# Designing an antibody Fv against elongation factor 1-beta

The target is elongation factor 1-beta from Nitrososphaerota, possibly a single domain of it: MAKVLMLIRVMPSDETVDLDGLVDKISKGLPEGIELRESKREPIAFGAESLLMAFTMPDEEGHAYALEEYLRSFPEIQEFVTEFVTRI

The starting antibody Fv is: VH: QVQLQESGPGLVKPSETLSLTCTVSGGSLRNRFLSWIRQPPGKGLEWIGYIVGDIFRDYNPSLKSRVTISVDTAKNQFSLNLNSVTAADTAVYYCARSATEEDGRGPTEPRLSVWGQGTPVTVSS VL: DIVMTQSPLSLPVTPGEPASMSCRSSQSLVHSNGVTGLDWYLQKPGQSPQLLIYLASNRASGVSDRFSGSGSGTNFTLKISRVEAEDVGVYYCMQNYSGVKTFGPGTKVDIK

The two are predicted to dock like this:
Amino acid sequence: MAKVLMLIRVMPSDETVDLDGLVDKISKGLPEGIELRESKREPIAFGAESLLMAFTMPDEEGHAYALEEYLRSFPEIQEFVTEFVTRI
Amino acid sequence: QVQLQESGPGLVKPSETLSLTCTVSGGSLRNRFLSWIRQPPGKGLEWIGYIVGDIFRDYNPSLKSRVTISVDTAKNQFSLNLNSVTAADTAVYYCARSATEEDGRGPTEPRLSVWGQGTPVTVSS
Amino acid sequence: DIVMTQSPLSLPVTPGEPASMSCRSSQSLVHSNGVTGLDWYLQKPGQSPQLLIYLASNRASGVSDRFSGSGSGTNFTLKISRVEAEDVGVYYCMQNYSGVKTFGPGTKVDIK
Repeated sequence: MAKVLMLIRVMPSDETVDLDGLVDKISKGLPEGIELRESKREPIAFGAESLLMAFTMPDEEGHAYALEEYLRSFPEIQEFVTEFVTRI
Repeated sequence: QVQLQESGPGLVKPSETLSLTCTVSGGSLRNRFLSWIRQPPGKGLEWIGYIVGDIFRDYNPSLKSRVTISVDTAKNQFSLNLNSVTAADTAVYYCARSATEEDGRGPTEPRLSVWGQGTPVTVSS
Repeated sequence: DIVMTQSPLSLPVTPGEPASMSCRSSQSLVHSNGVTGLDWYLQKPGQSPQLLIYLASNRASGVSDRFSGSGSGTNFTLKISRVEAEDVGVYYCMQNYSGVKTFGPGTKVDIK
């Protein structure tokens, strides 16, 4: 099945957010067809970290929107940026 | 214009780790498929795997247990480690990168747009 | 895994004449949006492979319009409208449909 990779950088709402816990929550509630394939913490500034997350989904309309709306539902997320979208 | 150059030892002993580096000049590694391919003597091309976005890796299932591809952004390089080599791993090893396209989002598929010149590796006692 | 086959494995050609070669996949390479994940590469003698055709029918940058790709589903064709001596080499198709990429065995093109 043809798939799309979305790389999304997630900024937590503050430094007290449990990033491992957030990854787990995001992974468990993903919209149908979307998988979290990889994640890693990356430093940004002043000791703060972001999550770089790799999601895969079918190459069909609607999945990217559904993922973005899903991520908007997390109060632990201050903002997120889609850095890269590609077929794999 | 982008150029890729493989480097590493040409001779590796059985059971050791093959380590190769691809140096990219005149172009970026960011959001590009960074791939390794090999060609045993007198045979066809075999895809090894890629890394994209510094984090997402996919590998040939026959090699997956022994392969790691990684990126060093500071040096504009990416690398291949292949553990526990045997004579069957003797090949010319190529690195390749996807190209930037005019679609405004960069490459849309992991096509092998730009290739290095290849580096021969022999596995022998 | 998607198995790729190519025919003929050896293709003698005459400069100035057309040439054609085939690639077949063990399953459809067509995405739900109609895009076809099939690429063609040429490896000239003593050189690295180079991309010729992507997505079944699009010529890569700098590739002569003498090359054309076609096909859908499981059957694909690469054509050279007028063969030149520099076209000698091995032509590989590659499925670029699934996460695991697979090359065909190659078609070796030589001057008769």

The site is mostly β-strand. Leu5, Leu7, Leu52 and Phe84 offer hydrophobic surface, Arg37, Glu38 and Lys40 supply charges, and the chain ends in Thr86, Arg87 and Ile88. Target residues carry no prefix; H: and L: mark the binder's heavy and light chains, each numbered sequentially.

All structures and effects here come from comparing computed models, not from measurement. Each candidate is made from the parent, the best design so far, and replaces it only by improving on it.

## Candidate 1

With H:Asn31Asp + H:Tyr50Trp + L:Ser32Asn, the binder is predicted to engage the target less readily. In CDR-H1, H:Asn31 lies against Phe84, whereas the aspartate gives that up and sits near Glu83, a plausible source of repulsion. H:Trp50 reaches Ile88 as H:Phe33 and H:Pro110 lose it, and L:Asn32 keeps the serine's hydrogen bond to the Asp59 backbone.

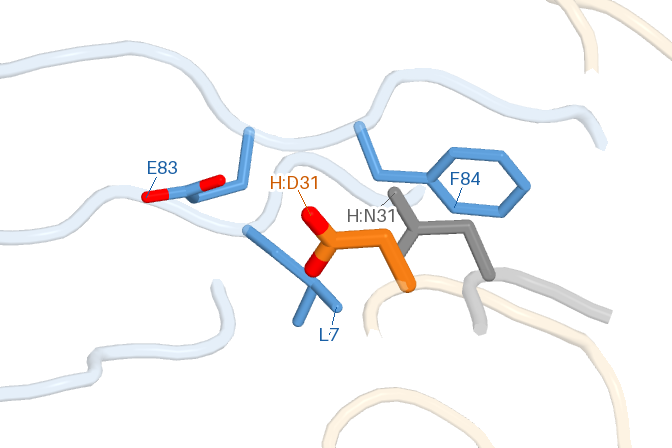
H:Asn31Asp near Leu7, Glu83 and Phe84, with the old side chain gray, the new one orange and target residues blue. The close-ups each come from a single predicted structure, whose polar contacts are dashed; the description keeps to bonds found in a majority of the models.

## Candidate 2

With L:Lys101Tyr, the binder likely ranks alongside the parent. The CDR-L3 lysine hydrogen-bonds to the Ile88 backbone, while the tyrosine finds no lasting partner. CDR-H3 trades contacts, with H:Arg111 bonding to Thr86 in place of H:Thr108, which may compensate.

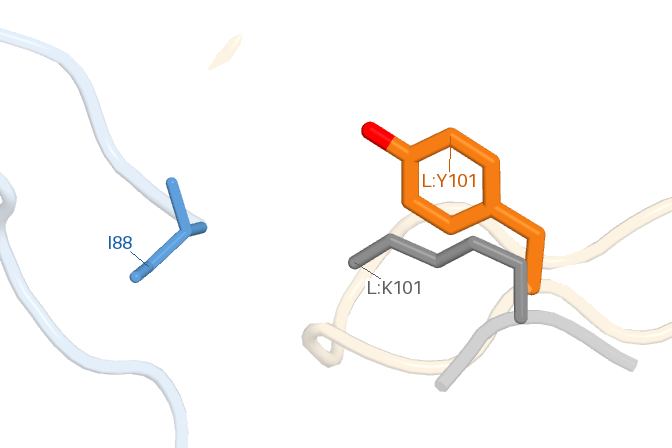
L:Lys101Tyr beside Ile88.

## Candidate 3

Once H:Phe33Leu + H:Val52Phe + H:Asp54Phe is in place, modelled binding is far looser. H:Phe52 extends the valine's Phe84 contact to Leu5, Leu7 and Thr86, but H:Leu33 loses Thr86 and Ile88, and H:Phe54 holds nothing steadily. The binder shifts, breaking H:Thr108's backbone bonds. Perhaps CDR-H2 cannot accommodate the added bulk.

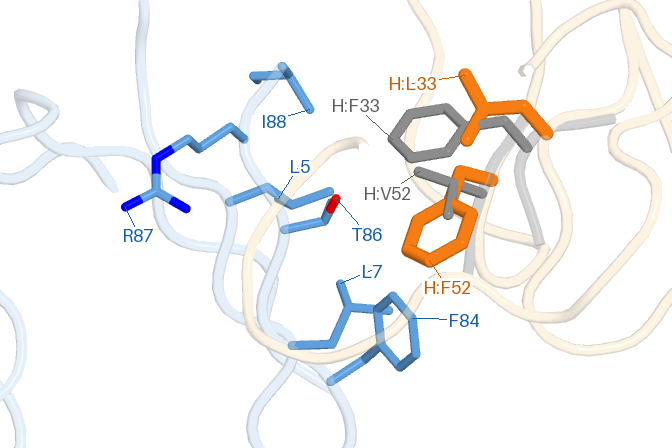
H:Val52Phe and H:Phe33Leu among Leu5, Leu7, Phe84, Thr86 and Ile88.

## Candidate 4

For H:Val52Asn + H:Ile55Tyr + H:Pro107Gln, the prediction is much weaker binding. The polar H:Asn52 nearly leaves Phe84, and H:Tyr55 keeps Leu7 and Leu52 but drops the isoleucine's contacts with Glu38 and Lys40. H:Gln107 bonds to Arg87 and salt bridges form elsewhere, apparently without making up for the lost packing.

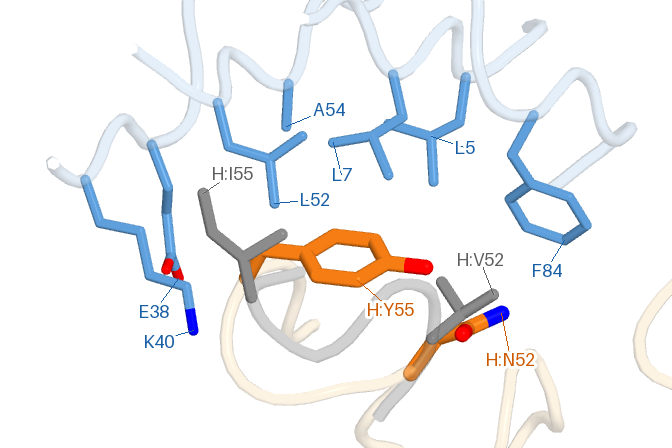
H:Ile55Tyr and H:Val52Asn with Leu7, Glu38, Lys40, Leu52 and Phe84.

## Candidate 5

H:Ile55Val makes predicted binding weaker. Valine, one carbon shorter, still touches Glu38 and Lys40 but no longer reaches Leu7 or Leu52. As a lone mutation, it suggests that contact with those leucines matters.

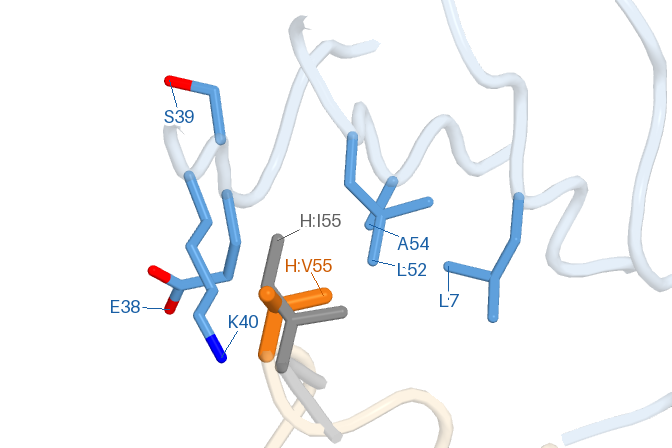
H:Ile55Val with Leu7, Glu38, Lys40 and Leu52.

## Candidate 6

H:Tyr50Phe + H:Ile55Phe + L:Tyr97Arg pushes computed affinity downward. H:Phe55 keeps the isoleucine's partners and adds Ala54, and H:Phe50 settles against Ile88. However, L:Arg97 only grazes Met1 and Ala2, where the tyrosine ring rested. That loss may be responsible, though the mutations cannot be separated.

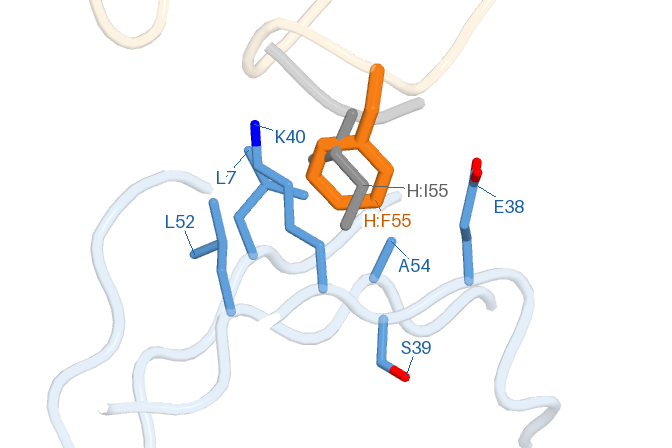
H:Ile55Phe with Leu7, Glu38, Lys40, Leu52 and Ala54.

## Candidate 7

Carrying H:Phe33Leu alone, the binder is expected to bind about as before. The leucine exchanges Thr86 and Ile88 for Phe84, and the binder shifts, again losing H:Thr108's backbone bonds. So candidate 3's large drop probably involves its CDR-H2 mutations.

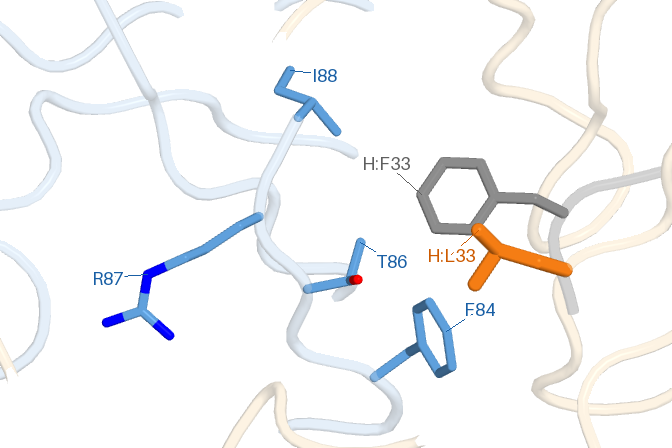
H:Phe33Leu with Phe84, Thr86 and Ile88.

## Candidate 8

With H:Asp58Glu + H:Pro107Ile + H:Glu109Asp, the binder likely ranks above the parent. The longer H:Glu58 forms a salt bridge with Arg37 that aspartate did not make. In CDR-H3, H:Ile107 lies along Val85, Thr86 and Arg87, where proline made only glancing contact. H:Asp109 loses the Arg87 salt bridge, but H:Asp103 picks it up. All three carry forward.

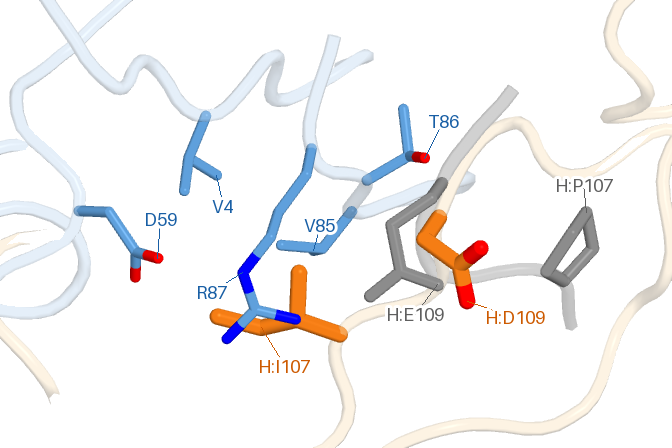
H:Pro107Ile and H:Glu109Asp with Val85, Thr86 and Arg87, the old binder overlaid on the new pose.

## Candidate 9

Once H:Asn31Ala + H:Gly53Leu + H:Ile55Asp is introduced, the modelled complex is much looser. H:Asp55 replaces the isoleucine's packing with a negative charge beside Glu38, the likeliest culprit. H:Ala31 keeps Phe84 but loses a hydrogen bond to the Glu83 backbone. H:Leu53 gains Leu5, Leu7 and Phe84, without rescuing the combination.

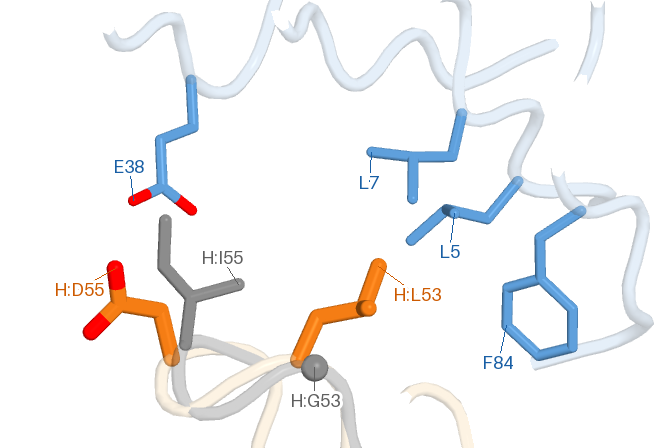
H:Ile55Asp and H:Gly53Leu with Leu5, Leu7, Glu38 and Phe84, the old binder overlaid on the new pose.

## Candidate 10

H:Ile107Thr + H:Thr108Lys + H:Leu112Ile is predicted to be on par with the parent. H:Thr107 retains Thr86 and Arg87, and position 112 stays off the target. H:Lys108 gives up some hydrogen bonds but keeps the backbone ones to Thr86 and Arg87. Main-chain bonds need no particular side chain, which may explain the tolerance.

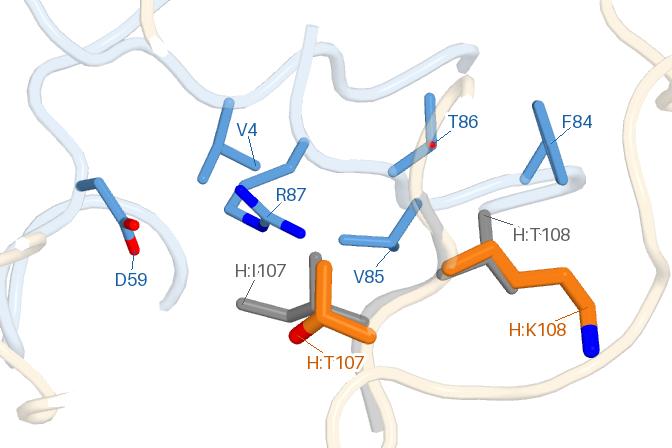
H:Thr108Lys and H:Ile107Thr along Phe84, Val85, Thr86 and Arg87.

## Candidate 11

H:Val52Leu + L:His31Leu + L:Gly99Pro makes predicted binding stronger. H:Leu52 adds Leu5 to its Phe84 contact, L:Leu31 in CDR-L1 moves from Ala2 to Arg87, and L:Pro99 rests on Lys3 and Ile88, where glycine offered little. Each adds nonpolar surface, plausibly tightening the fit. H:Asp109 also takes over the Arg87 salt bridge. This becomes the parent.

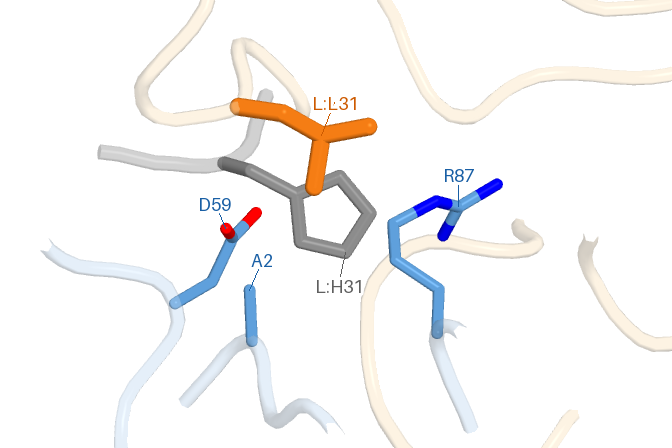
L:His31Leu with Ala2, Asp59 and Arg87.

## Candidate 12

H:Phe33Tyr + H:Asp54Ser + H:Glu58Ile sends computed affinity sharply downward. H:Tyr33 keeps its packing and adds hydrogen bonds to Thr86 and the Arg87 backbone. But two salt bridges disappear: H:Asp54 with Lys40, present in this parent, and H:Glu58 with Arg37. Removing both acids from that basic edge probably explains the fall.

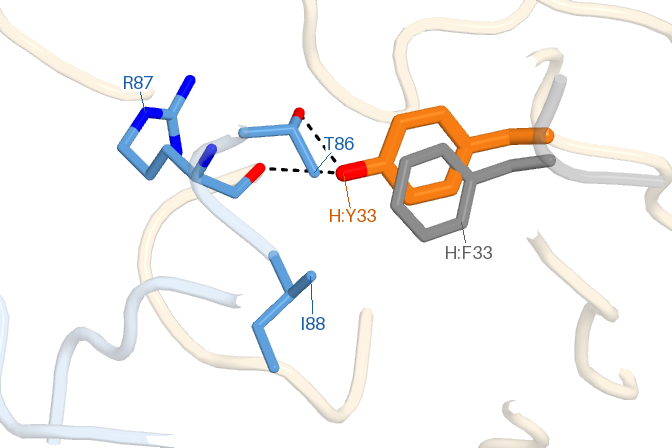
H:Phe33Tyr with Thr86, Arg87 and Ile88.

## Candidate 13

Given H:Tyr50Leu + H:Phe56Leu + L:Tyr97Trp, the binder is expected to bind less readily. H:Leu56 keeps Leu5, Arg37 and Ile88 but falls short of Thr56, and neighbouring H:Ile55 loses Leu52 and Met53. H:Leu50 gives up a marginal Ile88 contact, while L:Trp97 still covers Met1 and Ala2. Thinner CDR-H2 packing is a reasonable explanation.

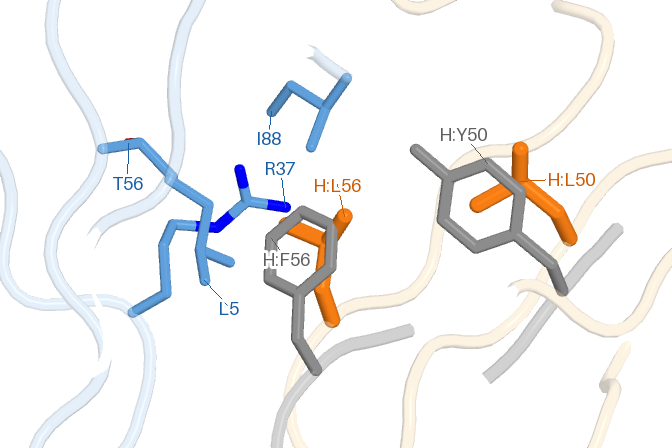
H:Phe56Leu and H:Tyr50Leu with Leu5, Arg37, Thr56 and Ile88.

## Candidate 14

With L:Lys101Arg, the binder likely ranks below the parent. Arginine preserves both the charge and the bond to the Ile88 backbone, so its own contacts do not explain the result. Elsewhere, H:Ile55 loses Met53 and Ala54.

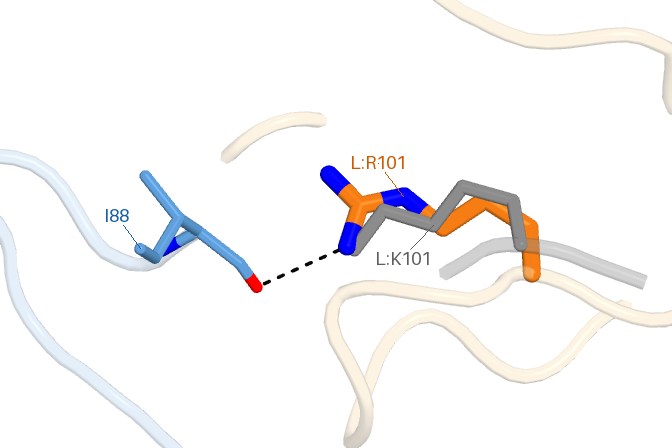
L:Lys101Arg beside Ile88.

## Candidate 15

Once H:Asp109Trp is made, modelled binding is about as before. The tryptophan lies against Arg87 but cannot form the aspartate's salt bridge. H:Asp103 supplies one instead, so CDR-H3 seems to have alternative ways of pairing with this arginine.

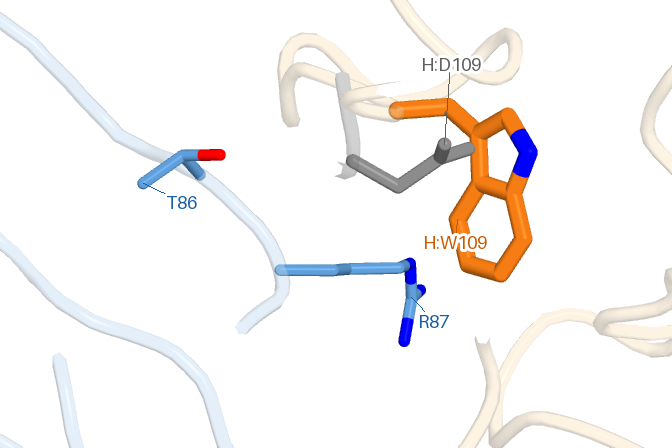
H:Asp109Trp with Thr86 and Arg87.

## Candidate 16

For H:Gly53Asn, the prediction is tighter binding. Glycine has no lasting contact here, whereas asparagine touches Leu7. Nearby, the backbones of H:Asp54 and H:Arg57 gain hydrogen bonds to Lys40 and Arg37, although H:Leu52 loses Leu5. The mutation may seat CDR-H2 better against the strands, and it carries forward.

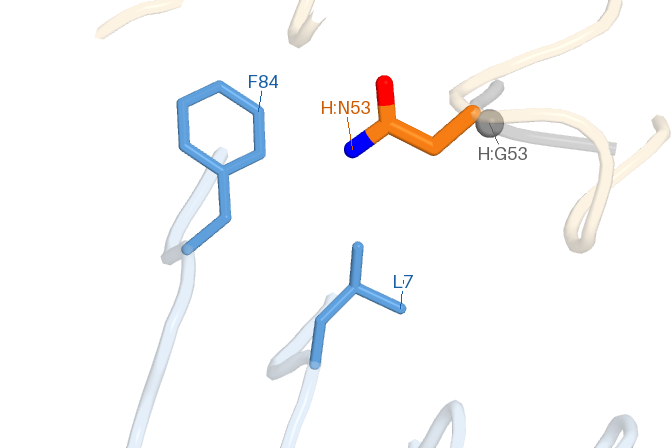
H:Gly53Asn with Leu7 and Phe84.

## Candidate 17

H:Ile107Leu + H:Asp109Glu + L:Asn96Leu makes little difference to predicted binding. H:Leu107 trades Thr86 for Val85, and H:Glu109 keeps the Arg87 salt bridge. L:Leu96 loses a backbone hydrogen bond to Arg87, but L:Asn33 gains a bond to that residue, perhaps balancing it.

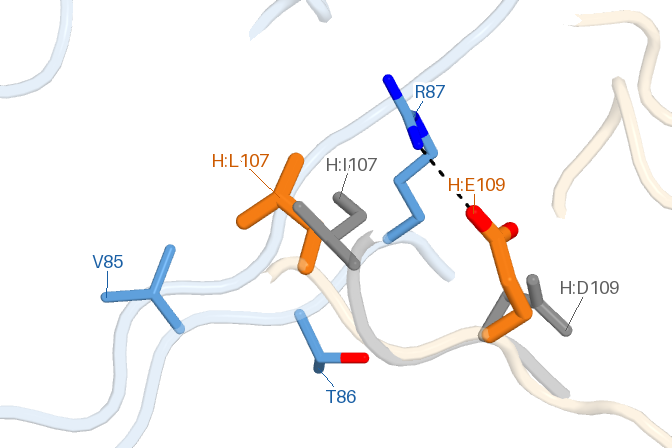
H:Ile107Leu and H:Asp109Glu with Val85, Thr86 and Arg87.

## The final design

Candidate 16 is the best overall, with a confidently modelled interface and far better predicted binding than the start. It carries H:Val52Leu + H:Gly53Asn + H:Asp58Glu + H:Pro107Ile + H:Glu109Asp + L:His31Leu + L:Gly99Pro.

Its sequence is: VH: QVQLQESGPGLVKPSETLSLTCTVSGGSLRNRFLSWIRQPPGKGLEWIGYILNDIFREYNPSLKSRVTISVDTAKNQFSLNLNSVTAADTAVYYCARSATEEDGRGITDPRLSVWGQGTPVTVSS VL: DIVMTQSPLSLPVTPGEPASMSCRSSQSLVLSNGVTGLDWYLQKPGQSPQLLIYLASNRASGVSDRFSGSGSGTNFTLKISRVEAEDVGVYYCMQNYSPVKTFGPGTKVDIK

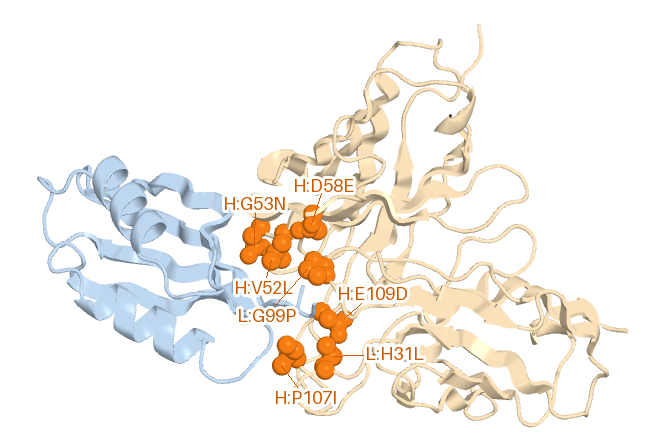
The final complex, with the target pale blue, the binder pale orange and side chains that differ from the start as orange spheres.

## What the target wants

The predictions favor a CDR-H2 that covers the hydrophobic strands: H:Leu52 on Phe84, H:Asn53 on Leu7, H:Ile55 reaching Leu7 and Leu52, and H:Phe56 spanning Leu5, Thr56 and Ile88. They also favor flanking acids, H:Asp54 for Lys40 and H:Glu58 for Arg37. Of these choices, only asparagine at H:53 and isoleucine at H:55 have support from single mutations.

At the target's C-terminus, the favored arrangement has CDR-H3 bonding through its backbone to Thr86 and Arg87, with an acid near Arg87; side chains at H:107 to H:109 have some latitude. Nonpolar L:Leu31 and L:Pro99 sit on Arg87 and Ile88, and the ring of L:Tyr97 covers Met1 and Ala2.

The models argue against shortening H:Ile55 and against arginine at L:101. Less certainly, because these changes came in combinations, they disfavor acids facing Glu38 or Glu83, aromatics at H:52, H:54 or H:55, a smaller residue at H:56, and removing both CDR-H2 acids.